Student: A lone tryptophan sits in a loop at this otherwise largely helical site. It belongs to our target, a DUF771 domain-containing protein from Vagococcus.

The target sequence is: MTINEFIDYIEQQLTSKESFYGKAMDDQLARNSRRAPAKRWNEVKMTRVIDKQWKELLTNIYNQIRPNVKKTTEPEDGWIEYIAQDDFVDSINESIYEIEFE

The starting minibinder, with 70 residues, is: MSEEKKEEIKKLIDKYLSMIIITLDSIRNILSSSSNDDDDDDVENRISVLLLFIKAYFKQLPKRIKKVLS

Predicted starting complex, target first:
């Protein structure tokens, strides 16, 4: 499974994306309010940052899984089996829910 | 404490140690691959969220160990 296939697959199963985006936008708005008026970001730029942060989290999870995925004749089967383990998706959601922006 | 509980805690510690090491390695790779032309805010925001992920792991591990002990 490629990184892009993984991102599309896991996003369908995660429940934490909206929570992450809400907290991340609150943080970006707070940071923006501390910027001088001439240096403030618009919403598009803040959203692009959050999109990259979300992709970075999922890429990091991909890298955590990749060494442990069983090599099979069907390349995706090892990934699907690993992701289907009891508590795996719930564990990821918990980790993301626990994120507190400073 | 039972041997089953001891083994469960060891597995949790091994899991979290691996996750933290891989996350720190990701941060190191971001720094190594960034160029002088890269937006400093972009690099900082990517590293920042990975650091927050590590903080979340440190919050989780004690809770999970405590649950096994109870």
């Amino acid at each position: 499974m490629t990184i892009n296939e993984f991102i599309d697959y896991i996003e369908q199963q995660l429940t934490s994306k909206e929570s992450f985006y809400g907290k991340a936008m609150d943080d970006q708005l707070a940071r923006n309010s501390r910027r001088a008026p001439a240096k403030r970001w618009n919403e598009v730029k803040m959203t692009r940052v959050i999109d990259k942060q979300w992709k970075e989290l999922l890429t990091n999870i991909y890298n955590q899984i990749r060494p442990n995925v069983k090599k099979t004749t069907e390349p995706e089967d090892g990934w699907i089996e690993y992701i289907a383990q009891d508590d795996f998706v719930d564990s990821i959601n918990e980790s993301i829910y626990e994120i507190e922006f400073e | 404490m039972s041997e089953e509980k001891k083994e469960e805690i060891k597995k949790l510690i091994d899991k979290y140690l691996s996750m933290i090491i891989i996350t720190l390695d990701s941060i190191r790779n971001i720094l190594s691959s960034s160029s002088n032309d890269d937006d400093d805010d972009d690099v900082e925001n990517r590293i920042s969220v990975l650091l927050l992920f590590i903080k979340a792991y440190f919050k989780q591990l004690p809770k999970r160990i405590k649950k096994v002990l109870s």

Tutor: Two binder helices meet that site. All structures and binding effects here are predicted, not measured.

Student: In binder helix 1, S26 hydrogen-bonds to target N60. Would S to L at position 26 give a better binder?

Tutor: No, a worse one is predicted. Leucine touches N60 but cannot hydrogen-bond through its side chain, which probably explains it.

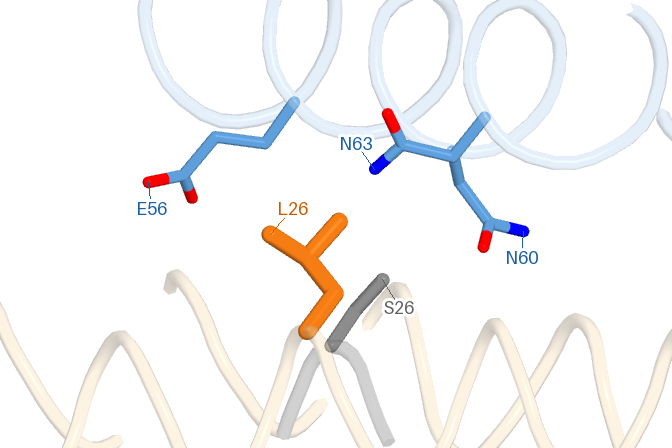
S to L at position 26 near target E56, N60 and N63, with the old side chain gray, the new orange and target residues blue. In every panel, a dashed line is a polar contact in that particular model; some don't hold up in repeat predictions, and the text doesn't count them.

Student: Would K to L at position 15 improve on the incumbent, our best so far? That helix 1 lysine grazes target S91.

Tutor: The prediction is a setback. Leucine finds no lasting partner, and binder R64 loses its salt bridge to target E94, a possible indirect cost.

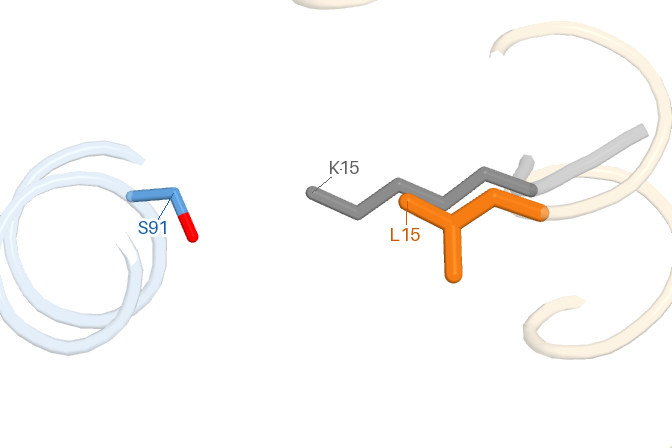
K to L at position 15, with target S91.

Student: Is K to R at position 67 favourable? This helix 2 residue has no regular target contact.

Tutor: It is predicted to be neutral. Arginine keeps the charge and likewise stays unengaged.

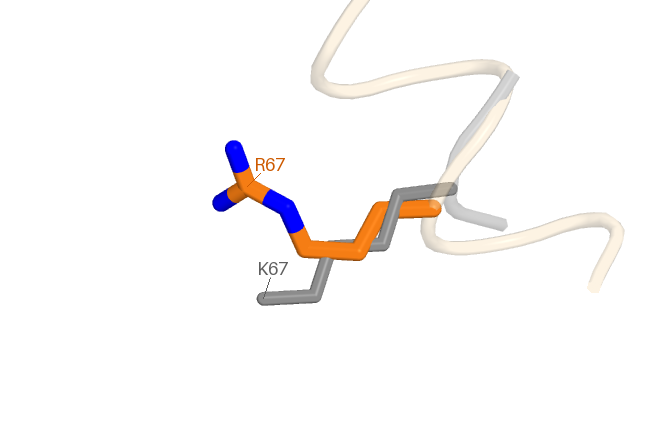
K to R at position 67, with no target residue close enough to draw.

Student: What about S to I at position 48 with R to Q at position 64, in helix 2? The serine is unengaged, while the arginine pairs with target E94.

Tutor: A better binder is predicted, and both changes carry forward. Binder I48 and Q64 only brush target R31 and E94, respectively, but binder N45 gains a hydrogen bond to target Q28. The helix may sit better, though neither change is isolated.

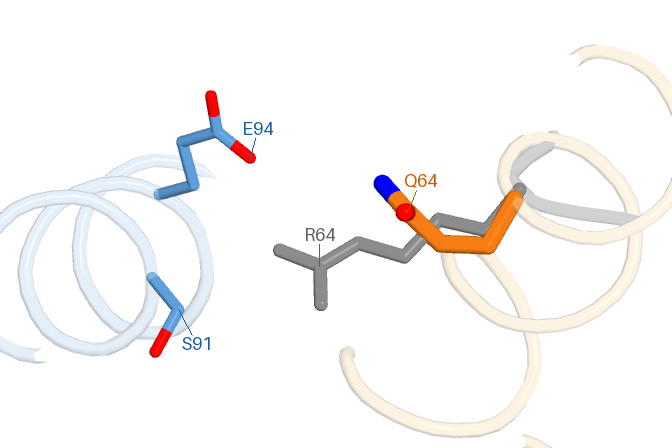
R to Q at position 64, with target S91 and E94.

Student: Suppose we combine K to L at position 15, Y to H at position 16 and L to A at position 51. Only the lysine reaches the target, faintly, at S91.

Tutor: That is a predicted improvement and becomes the incumbent. L15 skims target Q64, Y82 and Q85, while H16 and A51 stay unengaged. Binder S18 gains a hydrogen bond to target Q64, and binder E44 a salt bridge to target R31. L15 alone fared worse earlier, so context apparently matters.

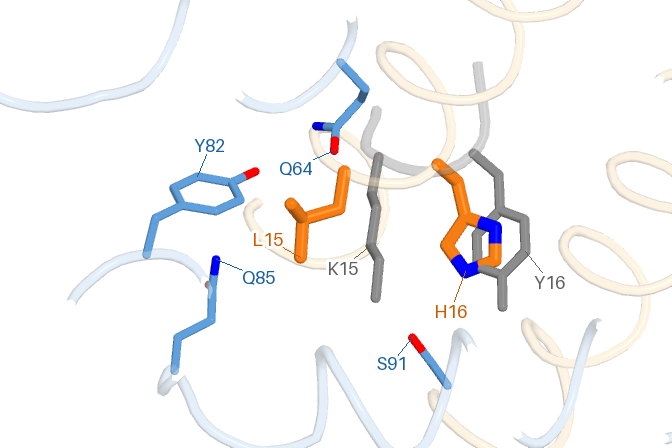
K to L at position 15 and Y to H at position 16, with target Q64, Y82, Q85 and S91.

Student: Take L to D at position 15 with M to Y at position 19. Besides those light leucine contacts, the helix 1 methionine rests against target Q64.

Tutor: Unfavourable, by prediction. D15 barely reaches target Q64, while Y19 contacts target N60, I61 and Q64. Binder T23 stops packing against target N60, so the ring may crowd it, but the new charge could also be responsible.

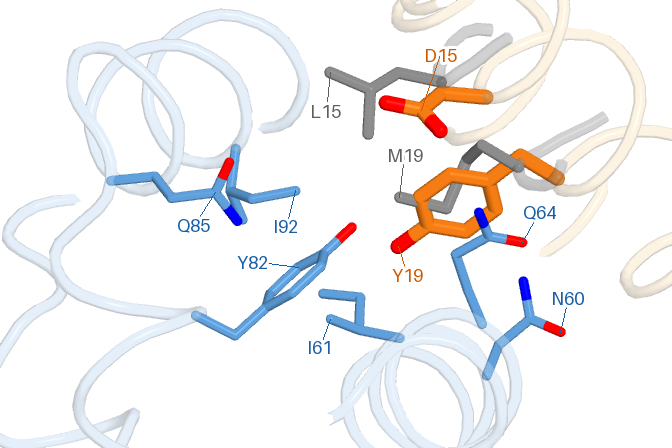
M to Y at position 19 and L to D at position 15, with target N60, I61, Q64, Y82, Q85 and I92.

Student: Would N to A at position 29 make a better binder? That helix 1 asparagine has no stable target partner.

Tutor: No, the computed result is worse. Alanine has none either. Binder S18 loses its bond to target Q64, but local contacts don't explain why.

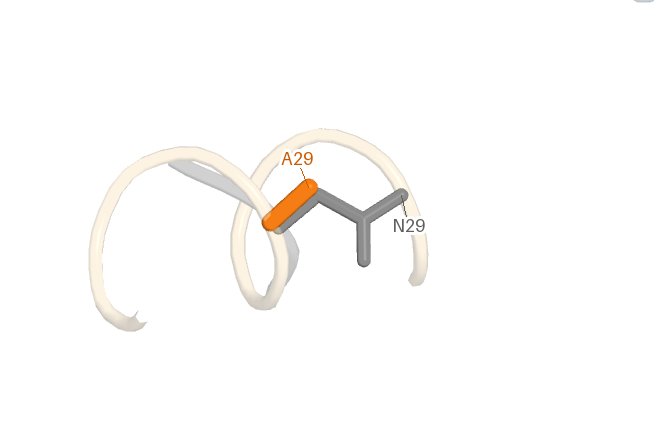
N to A at position 29, with no target residue within drawing range.

Student: How about Q to E at position 60? This helix 2 glutamine hydrogen-bonds to target S95 and the backbone of S91, and lies against E94.

Tutor: A large setback is predicted. Both bonds vanish, and glutamate sits near target E94 and E98. Replacing a hydrogen-bond donor with a negative charge among acids probably brings repulsion too.

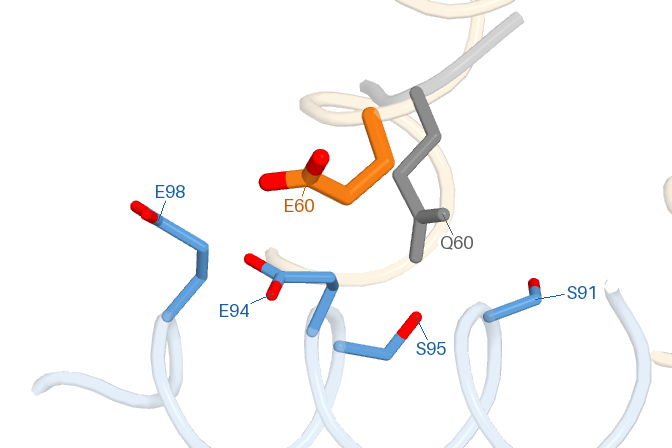
Q to E at position 60, with target S91, E94, S95 and E98.

Student: Is M to I at position 19 favourable, given the methionine's contact with target Q64?

Tutor: It is predicted to be strongly unfavourable. Isoleucine keeps that contact, but the bond from binder S18 to target Q64 goes. A branched side chain may fit less well than flexible methionine.

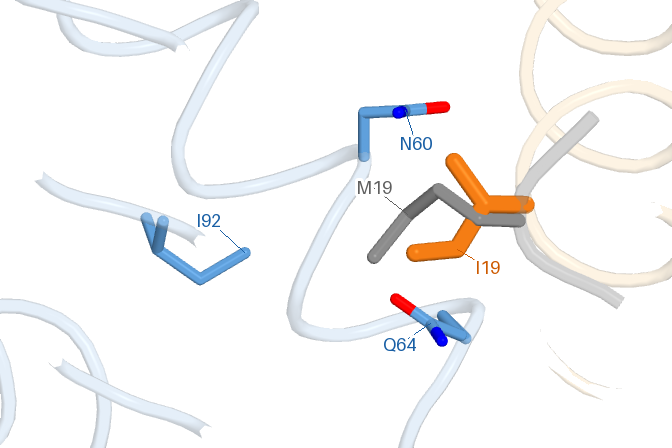
M to I at position 19, with target N60, Q64 and I92.

Student: Consider M to V at position 19, F to Y at position 53 and K to E at position 63. The methionine meets target Q64. In helix 2, the phenylalanine meets target L57, S95 and I96, and the lysine pairs with E94.

Tutor: Expect a far worse binder. V19 still touches target Q64, but Y53 loses I96 and E63 loses the salt bridge. Branching, a hydroxyl in a greasy patch and charge reversal could each contribute.

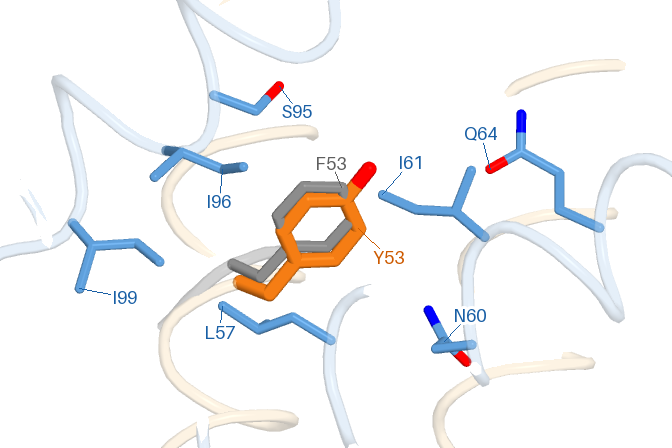
F to Y at position 53, with target L57, N60, I61, Q64, S95, I96 and I99.

Student: Would I to T at position 22 improve our hit? That helix 1 isoleucine leans on target N63 and Q64.

Tutor: Yes, a predicted improvement, giving a new incumbent. Threonine keeps both contacts, and binder Q64 gains a hydrogen bond to target S91. A smaller, polar side chain plausibly suits those amide neighbours.

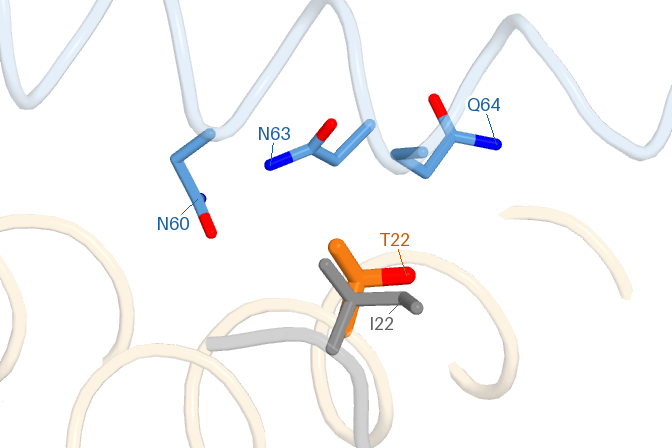
I to T at position 22, with target N60, N63 and Q64.

Student: Now S to D at position 18, T to S at position 23 and R to K at position 46. The helix 1 serine and threonine hydrogen-bond to target Q64 and N60, respectively, and the helix 2 arginine pairs with target E56.

Tutor: The prediction is unfavourable. D18 touches without hydrogen-bonding, S23 keeps its bond but loses packing, and K46 touches without a salt bridge. Any of these losses could matter.

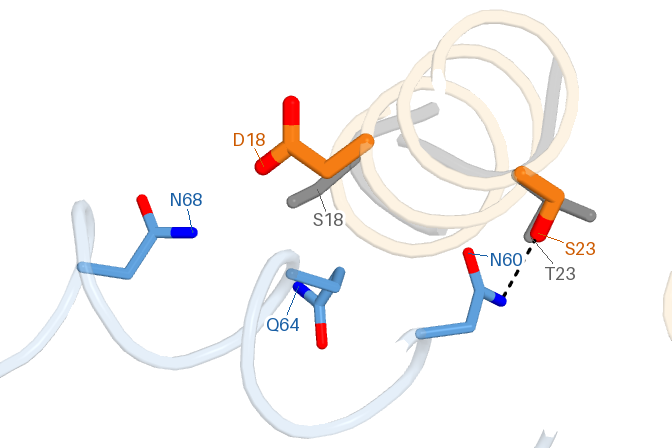
S to D at position 18 and T to S at position 23, with target N60, Q64 and N68.

Student: And R to K at position 46 with Q to A at position 60? The old residues bond to target E56 and to S91 and S95, respectively.

Tutor: That models as a much worse binder. K46 again lacks the salt bridge, and A60 loses steady contact, probably being too short and nonpolar. Their shares can't be separated.

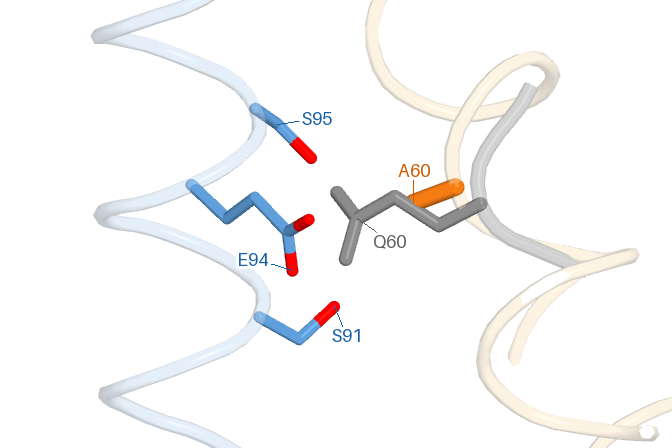
Q to A at position 60, with target S91, E94 and S95.

Student: What of E to K at position 8, L to A at position 52 and Y to S at position 57? The helix 1 glutamate is unengaged. In helix 2, the leucine covers target I99 and F101, and the tyrosine S95.

Tutor: A major setback is computed. K8 remains unengaged, A52 and S57 scarcely reach the target, and binder Q60 loses its hydrogen bonds. Removing bulk probably loosens this stretch.

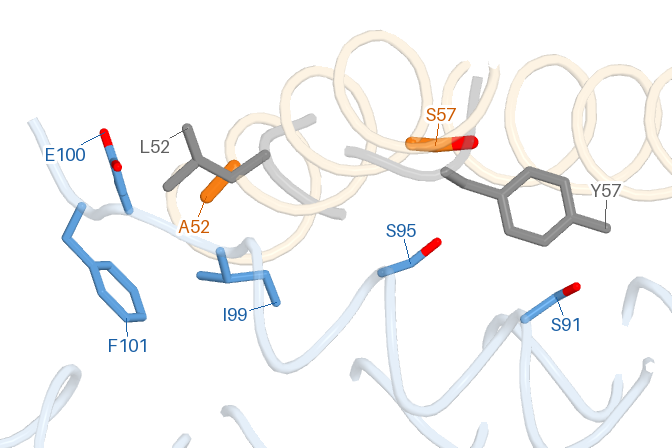
L to A at position 52 and Y to S at position 57, with target S91, S95, I99, E100 and F101.

Student: Is E to K at position 8 favourable alongside M to I at position 19 and Q to A at position 60? The glutamate is free, the methionine meets target Q64, and the glutamine bonds to target S91 and S95.

Tutor: Strongly unfavourable, the predictions say. K8 stays free, I19 keeps its contact, and A60 merely touches target E94. I19 was already costly alone, and the lost bonds may add to that.

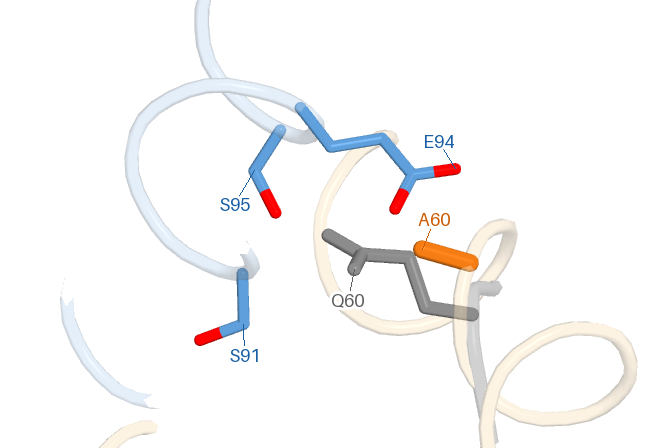
The change from Q to A at position 60, beside target S91, E94 and S95.

Student: In helix 2, would D to E at position 41, A to G at position 56 and K to R at position 67 give a better binder? The aspartate touches the target's tryptophan, W41, the alanine meets target S95 and E98, and the lysine is unengaged.

Tutor: An equivalent one is predicted, so the incumbent stays. Binder E41 adds salt bridges to target R31 and R35, and R67 one to target D87. However, G56 hardly touches, and binder Q60 loses its hydrogen bonds. Gains and losses may cancel.

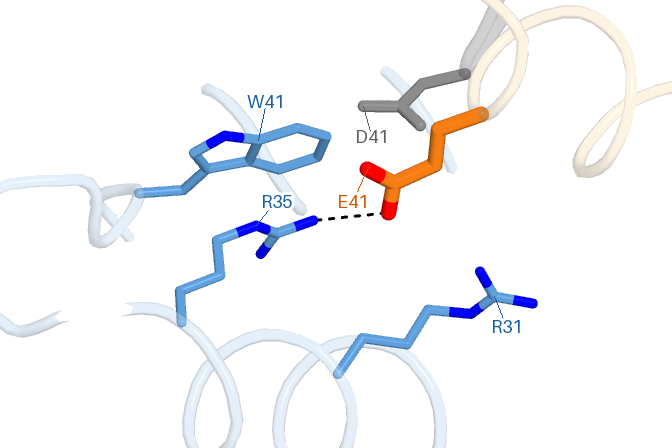
D to E at position 41, with target R31, R35 and W41.

Student: Which design is best overall?

Tutor: The variant carrying L15, H16, T22, I48, A51 and Q64. Its predicted binding is far better than the starting design's, with a confidently modelled interface.

Its sequence is: MSEEKKEEIKKLIDLHLSMIITTLDSIRNILSSSSNDDDDDDVENRIIVLALFIKAYFKQLPKQIKKVLS

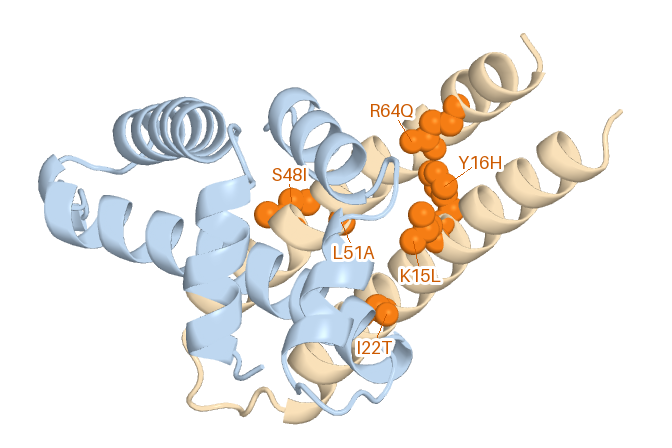
The final complex, with the target pale blue, the binder pale orange and side chains differing from the start as orange spheres.

Student: What does this target want from a binder?

Tutor: The predictions favour a hydrophobic centre with polar edges. Binder V49, L52 and F53 cover target F20, L57, I96, I99 and F101, with Y57 against S95. Binder Q60 supplies a neutral amide for target S91 and S95. In helix 1, small hydroxyl residues at 18, 22, 23 and 26 suit target N60, N63 and Q64, alongside flexible M19. Binder R46, D42 and E44 complement target E56, K52 and R31, though none was changed alone.

The predictions argue against acid at binder position 60, branching at 19 and leucine at 26. Less certainly, since those changes came in groups, they discourage shrinking binder L52, Y57 or Q60.